Substitutions in a nanobody against ICEBs1 excisionase

A binding site that mixes oily side chains with charged and polar ones poses a problem of balance. Covering a nonpolar patch releases water favorably, but a polar group that loses its water usually needs a new partner. The target here, the ICEBs1 excisionase from Bacillota, presented such a site across its helices and loops. All structures and outcomes described below were predicted by a model, and none was measured in an experiment.

The target sequence was: MSRDRKIVNIDRKEDELSQITMLNAKDVQKILQVSQAKAYEIIRSLNMELKEKGFYVLQGKINKDYFEERFYGKG

The starting binder, a nanobody (VHH), was: QVQLQESGGGLVQAGGSLRLSCAASERISSFKTMGWFRQGPGKEREFAAAIIIDFGVPYYADSVKGRFTISRDNDKNTVYLQMNSLKPDDTAVYYCAAARRTIPGGNQTVSDFDYWGQGTQVTVSS

Computed backbone of the complex, before any changes:
């Protein structure tokens, strides 16, 4: 998968004032205490869910807010 | 009221296998983490295995890695513990546990979990 797709903010507030934080596989490994292979699997699964909702995704990275929602619920 | 019911315990010879089941009174997807603890004779309840329900991410205590496999079936509302290559030291009451938060790592503790089953006895004879 190419990384040429543009990241979009999944929050529909004003985008020019929004900050987008992405987690990479190393971040997911640390947070969930999993192998690198499992971290990429989780990122791929989460990105598949975002693509089904109509968002663009970056290969190998996951929107931090979405990750937290799926694993911890919104805070 | 959340209820967790274990089944599948029993007597087995060393080297044998058993599969424990934990049925929940509500959808297991309402929990973030489910797992198994065990309490041997005269010992404290200790962590054996846990799974993050949404993605099936498993964690194991060092003492059971490679021999035990935790899994879940959302359709049957059940978490399983497949126990292979059983040893006498695996003799314990096995408790199912659940929490509504994600608990990663292989060193989980009793205080991390809010809901508990009543336990099922596993006895491994030599």
């Amino acid at each position: 998968m190419s990384r040429d797709r543009k990241i979009v903010n999944i929050d529909r507030k004003e985008d020019e004032l929004s900050q987008i934080t992405m987690l990479n596989a190393k971040d997911v490994q640390k947070i969930l205490q999993v192998s690198q292979a499992k971290a990429y699997e989780i990122i791929r699964s989460l990105n598949m869910e975002l693509k089904e909702k109509g968002f663009y995704v970056l290969q190998g990275k996951i929107n931090k807010d979405y990750f937290e929602e799926r694993f911890y619920g919104k805070g | 009221q959340v209820q967790l019911q274990e089944s599948g315990g029993g007597l087995v010879q060393a080297g044998g296998s058993l599969r424990l089941s934990c049925a929940a009174s509500e959808r297991i997807s309402s929990f973030k983490t489910m797992g198994w603890f065990r309490q041997g004779p005269g010992k404290e309840r200790e962590f054996a295995a846990a799974i993050i329900i949404d993605f099936g991410v498993p964690y194991y205590a060092d003492s059971v890695k490679g021999r035990f496999t935790i899994s879940r079936d959302n359709d049957k509302n059940t978490v399983y513990l497949q126990m292979n290559s059983l040893k006498p030291d695996d003799t314990a009451v096995y408790y199912c546990a659940a929490a509504r938060r994600t608990i990663p790592g292989g060193n989980q503790t009793v205080s991390d979990f809010d809901y508990w089953g009543q336990g099922t006895q596993v006895t491994v004879s030599s």

Residues are numbered sequentially along each chain, not by an antibody scheme. Most starting contacts came from the binder's second antigen-binding loop, CDR2, through I52, D54, F55, V57 and Y59. CDR1 contributed K32, and CDR3 added T102 and P104. Each mutant was made from the best design so far, called the reference, and compared with it.

The first substitution was F55N, which replaced a phenylalanine lying against target residues S45, L46, R70 and F71. Predicted affinity went down, and the starting design remained the reference. The mutant could not be placed reliably on the target. A small polar amide was probably a poor substitute for a broad nonpolar ring.

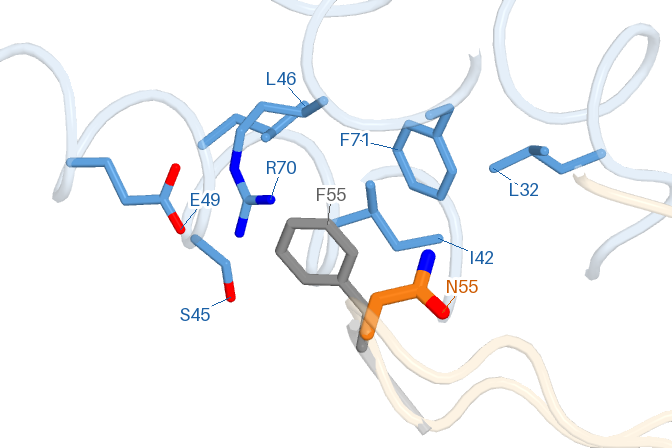
F55N is overlaid on the reference pose near target S45, L46, R70 and F71, with the old side chain gray, the new one orange and target residues blue. These views use one predicted model apiece and draw its polar contacts as dashes; the discussion ignores those that don't recur across predictions.

F55L exchanged the same ring, with the same neighbors, for a branched hydrocarbon. In its presence, modelled binding appeared diminished. No dependable binding geometry emerged, which suggested that hydrophobic character alone was not enough at this position.

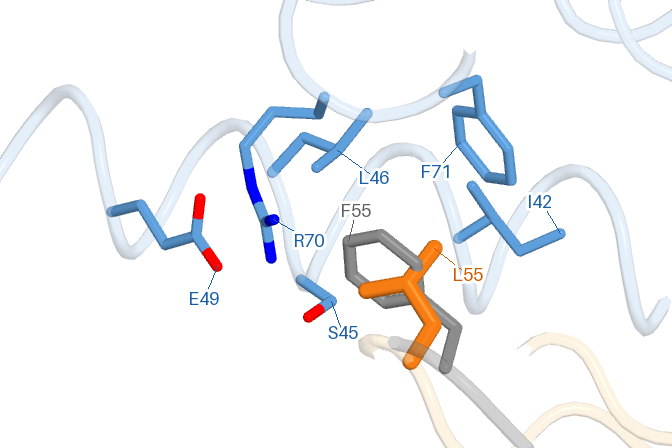
F55L is shown among target I42, S45, L46, E49, R70 and F71.

F55M offered that target patch a flexible, sulfur-containing chain. Given this substitution, the binder was expected to bind worse, and its placement was again uncertain. Methionine can adapt to many cavities, but it may have lacked the flat, rigid face that phenylalanine supplied.

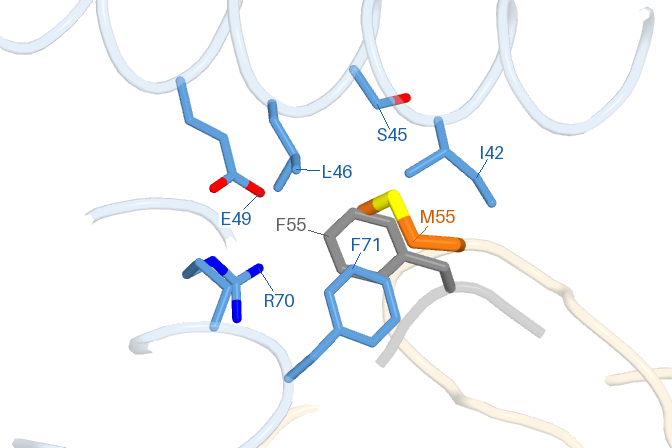
F55M appears beside target S45, L46, R70 and F71.

K32R altered the CDR1 lysine that hydrogen-bonded to the backbone of target R70. Predicted affinity stayed about the same, so lysine was retained. Arginine made the same bond, while binder T102 lost its packing against target F71. Either positively charged donor apparently served about equally well.

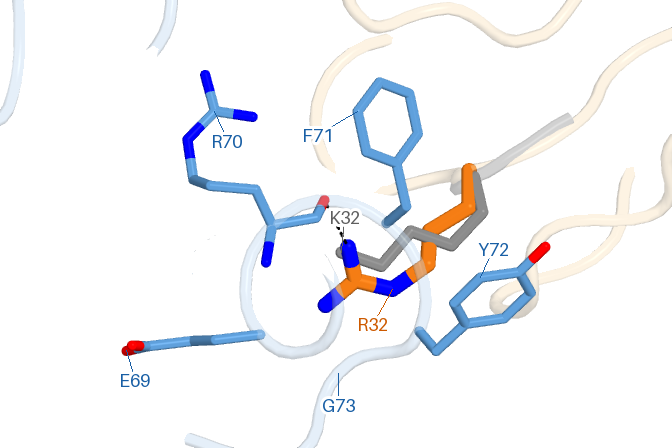
K32R is drawn with the target stretch from E69 to G73.

The next mutant combined D54P and A99S. Binder D54 had formed a salt bridge with target R70, whereas A99 in CDR3 had no persistent target contact. With both present, computed binding appeared enhanced, and this mutant became the reference. P54 only grazed target R70 and F71, and S99 still had no steady partner. Binder F55 gained contact with target E49, although K32 lost its bond to target R70 and T102 its packing on target F71. The salt bridge was evidently dispensable, perhaps because desolvating aspartate offset its benefit, but neither substitution could be credited separately.

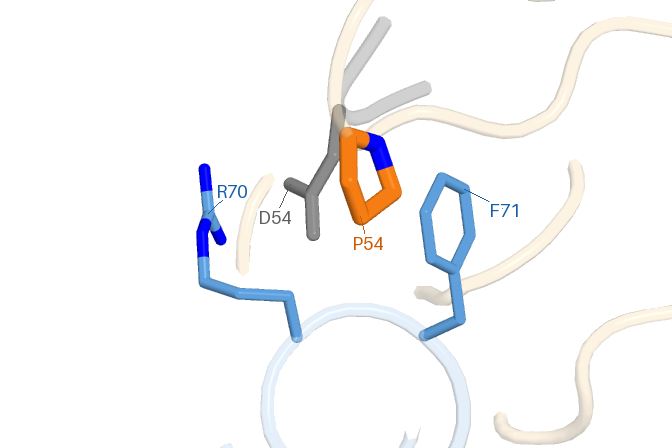
D54P is shown next to target R70 and F71.

G105K added a long, charged side chain to a CDR3 glycine that brushed target L32 and Q33. With this change, the binder was predicted to bind far worse, and no reliable complex was obtained. Lysine may have been too bulky here, or the loop may have needed glycine's backbone freedom.

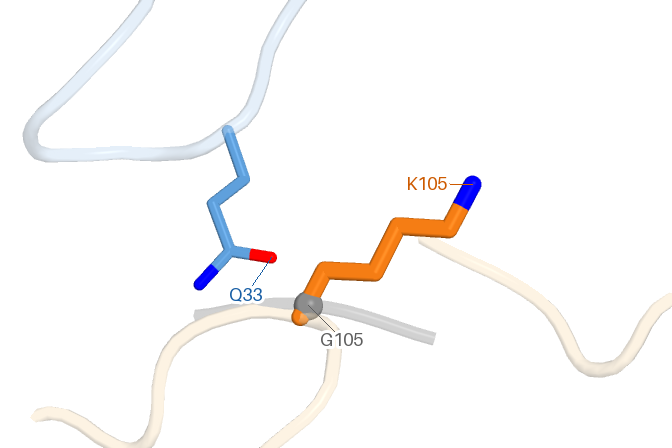
G105K is overlaid on the reference pose beside target Q33.

K32L replaced a lysine that now lay only loosely against target E69, R70, F71 and G73. Predicted affinity fell sharply, and the mutant had no well-defined position on the target. Since arginine had been tolerated, a long, positive hydrogen-bond donor probably mattered here even when its contacts looked light.

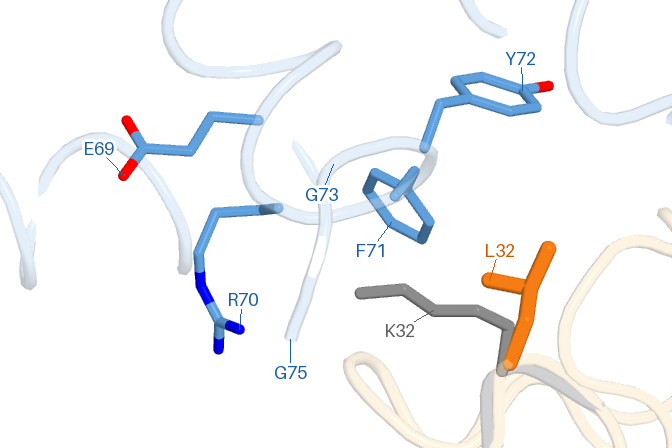
K32L is overlaid on the reference pose near target E69, R70, F71 and G73.

F55L was then paired with Y59A. Binder F55 touched target S45, L46, E49, R70 and F71, while Y59 rested on target L32, Q33 and V34 and hydrogen-bonded to the L32 backbone. In the presence of the pair, modelled binding appeared greatly diminished, with no trustworthy geometry. Removing both rings probably stripped away much of the packing. F55L had already been unfavorable alone, so the share due to Y59A was unclear.

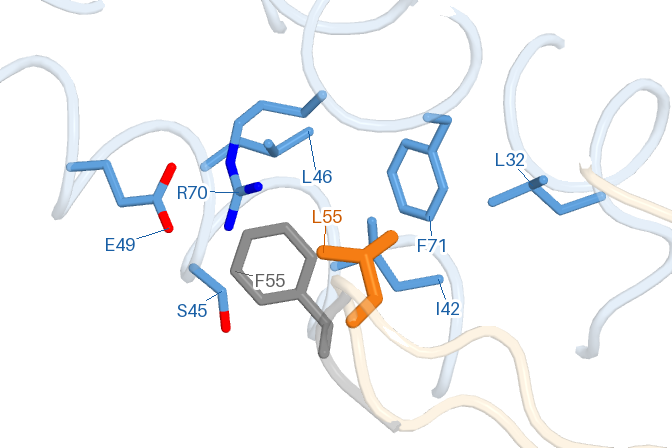
F55L is overlaid on the reference pose among target S45, L46, E49, R70 and F71.

V57I added a carbon to a valine that contacted target I42. Given isoleucine, the binder was expected to bind better, and the substitution was carried into the reference. I57 kept target I42 and also reached F71, while binder P54 settled against that same target ring. The longer branch likely filled a small nonpolar gap while preserving valine's shape near the backbone.

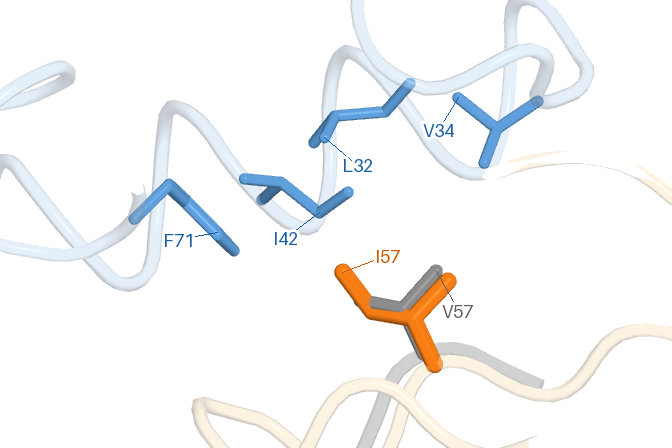
V57I is shown with target L32, V34, I42 and F71.

F55K put lysine in place of the ring that met target S45, L46, E49, R70 and F71. Predicted affinity dropped steeply, and the binder could not be positioned with confidence. Any attraction to target E49 was presumably outweighed by losing the ring and bringing a positive charge near target L46, F71 and R70.

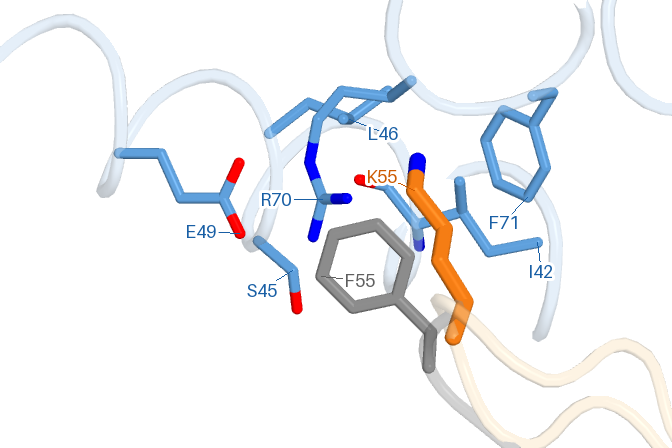
F55K is overlaid on the reference pose near target L46, E49, R70 and F71.

Y59W enlarged the aromatic residue that covered target L32, Q33 and V34 and bonded to the L32 backbone. With tryptophan present, computed binding appeared much weaker. No convincing complex emerged. The indole is wider than tyrosine's ring and carries its donor elsewhere, so it probably could not reproduce both the fit and the bond.

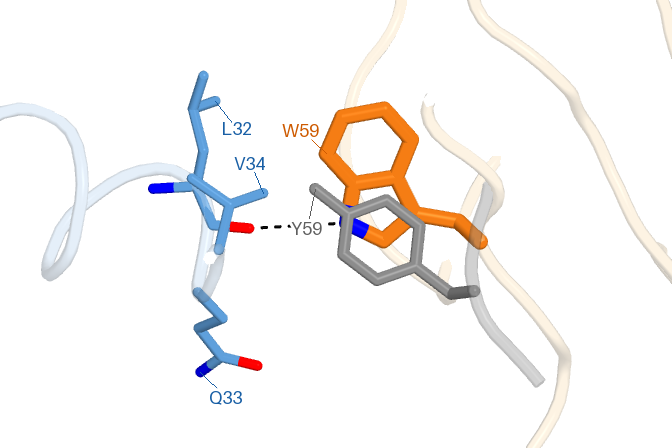
Y59W appears alongside target L32, Q33 and V34.

Y59S kept a hydroxyl at that position but removed the ring lying along target L32 to V34. Given serine, the binder was predicted to bind far worse, and its orientation was unresolved. The short side chain probably could neither cover this surface nor reach the target backbone. Together with the tryptophan result, this pointed to a need for tyrosine's particular geometry.

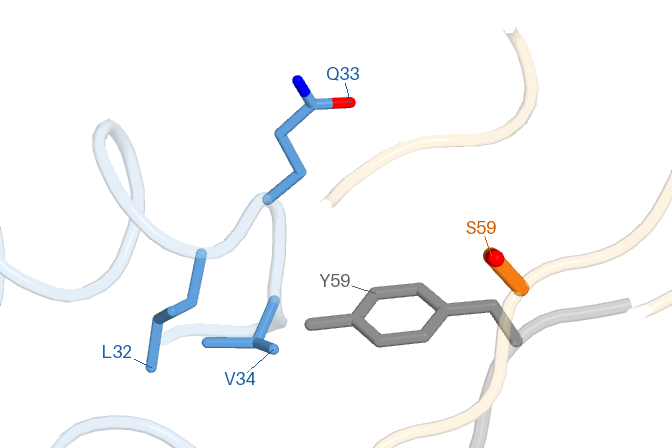
Y59S is drawn with target L32, Q33 and V34.

F55V placed a short, branched side chain where phenylalanine spanned target S45, L46, E49, R70 and F71. Predicted affinity went down by a large margin, leaving no dependable contacts to inspect. As with asparagine, leucine, methionine and lysine, the likeliest reason was the missing aromatic surface.

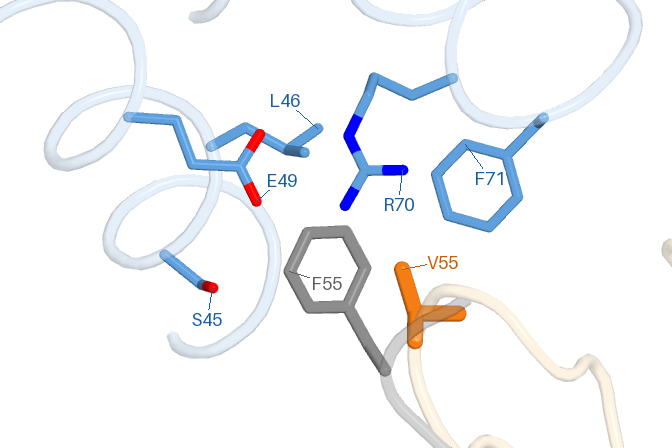
F55V is shown among target S45, L46, E49, R70 and F71.

P54L changed the proline introduced earlier, which now rested on target F71. In the presence of leucine, modelled binding appeared greatly enhanced, and this mutant became the reference. L54 lay against both R70 and F71 of the target, and binder T102 regained its packing on F71. Leucine probably covered more of that ring and the hydrocarbon stem of the arginine, a reminder that charged residues also offer nonpolar surface.

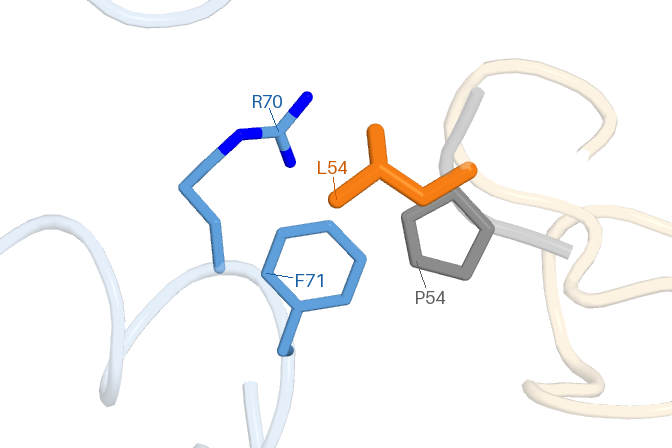
P54L appears next to target R70 and F71.

I52M and T102I were introduced together. Binder I52 contacted target F71, while T102 touched target F71 and Y72 and hydrogen-bonded to the F71 backbone. Given both substitutions, the binder was expected to bind far worse. M52 reached target L32 as well as F71, and I102 kept the packing but lost the bond. Binder P104 gained target Q33, but binder F55, I57 and Y59 lost packing on target E49, F71 and L32, respectively. The missing hydroxyl, a disturbed CDR2 fit or both could have been responsible.

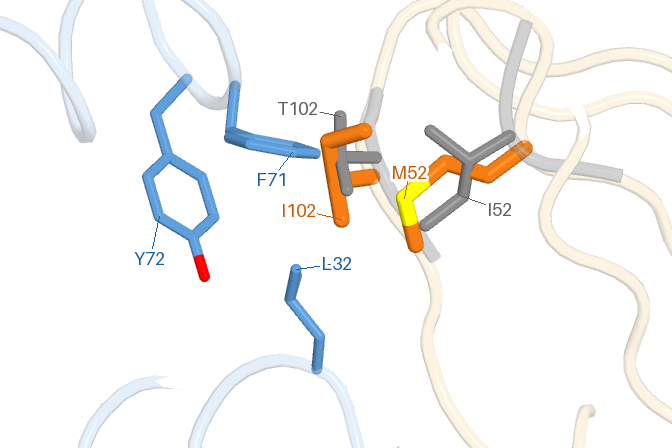
I52M and T102I are shown with target L32, F71 and Y72.

I57K introduced a charge where isoleucine contacted target I42 and F71. Predicted affinity declined sharply, and no secure placement was found. Valine and isoleucine had both suited this nonpolar spot, whereas lysine would likely have had to shed water without finding a compensating partner.

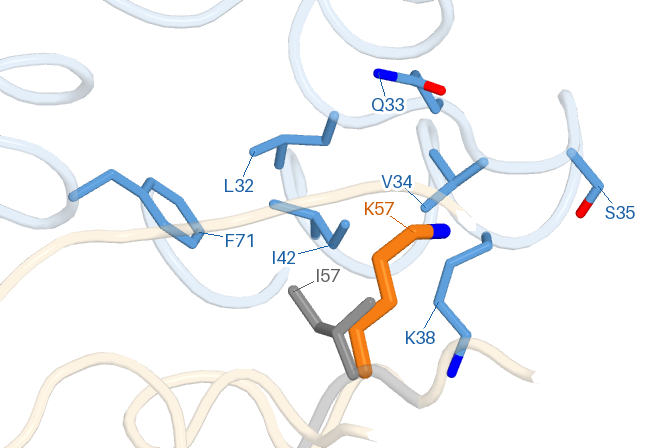
I57K is overlaid on the reference pose near target L32, V34, K38, I42 and F71.

L54V shortened the leucine lying against target R70 and F71. With valine present, computed binding appeared diminished, so leucine stayed. Valine touched the same target residues, and the contacts therefore did not explain the difference. It may simply have covered them less completely.

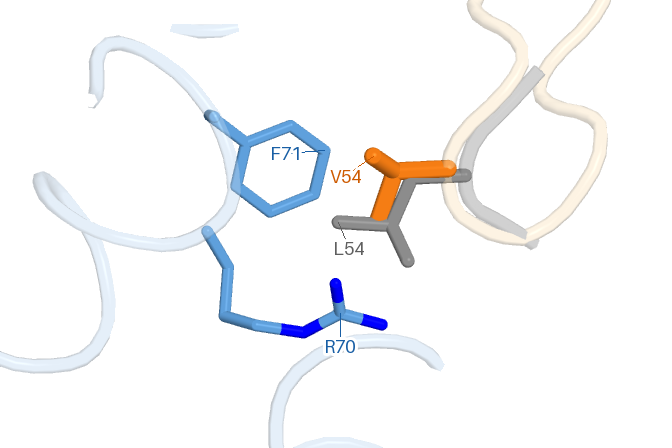
L54V is drawn beside target R70 and F71.

P104Q replaced the CDR3 proline that sat against target L32. Given glutamine, the binder was predicted to bind far worse. Q104 made no lasting target contact, and the binder shifted on the target. Proline had probably provided both a compact nonpolar contact and a restraint on the loop's shape.

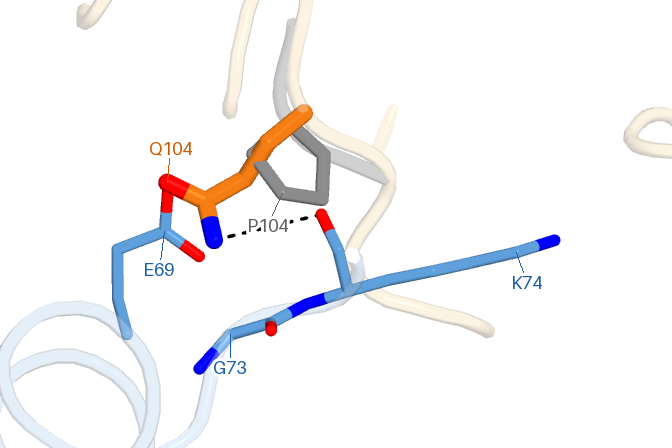
P104Q is shown with the reference binder laid onto the mutant's pose, near target E69, G73 and K74.

The best design overall carried D54L, V57I and A99S relative to the start, with position 54 reached by way of proline. It was predicted to bind far better than the starting nanobody, and its interface was modelled with confidence.

Its sequence was: QVQLQESGGGLVQAGGSLRLSCAASERISSFKTMGWFRQGPGKEREFAAAIIILFGIPYYADSVKGRFTISRDNDKNTVYLQMNSLKPDDTAVYYCAASRRTIPGGNQTVSDFDYWGQGTQVTVSS

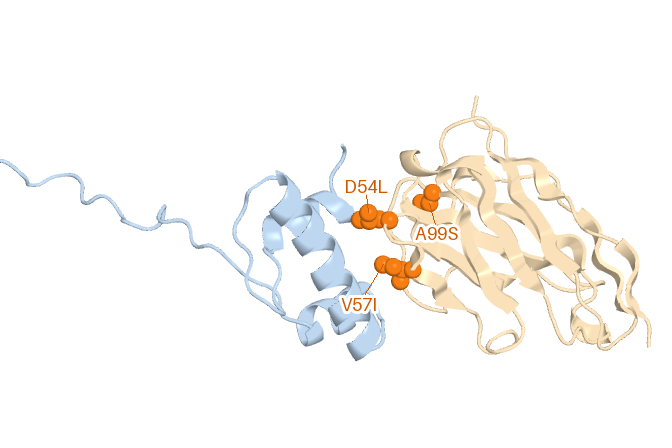
The whole final complex shows the target in pale blue and the binder in pale orange, with side chains that differ from the start as orange spheres.

The predictions favored a binder that surrounded target F71 with well-fitted nonpolar side chains. In CDR2, I52 lay on that ring, leucine at 54 covered it together with target R70, and isoleucine at 57 bridged it to target I42. Binder position 55 favored phenylalanine over every alternative tried, against target S45, L46, E49 and F71. Position 59 favored tyrosine, which both packed along target L32 to V34 and bonded to the backbone.

Around this core, the predictions favored a long, positive donor at binder position 32, where lysine finally touched target F71 and bonded to the G73 backbone. They also supported keeping binder T102 with its bond to the target F71 backbone, P104 against target L32, and glycine at 105, while the separate value of S99 remained unknown. The changes to avoid were lysine at 55, 57 or 105, leucine at 32, a shorter side chain at 54, glutamine at 104, the pairing of I52M with T102I, and replacement of either interface aromatic residue, F55 or Y59.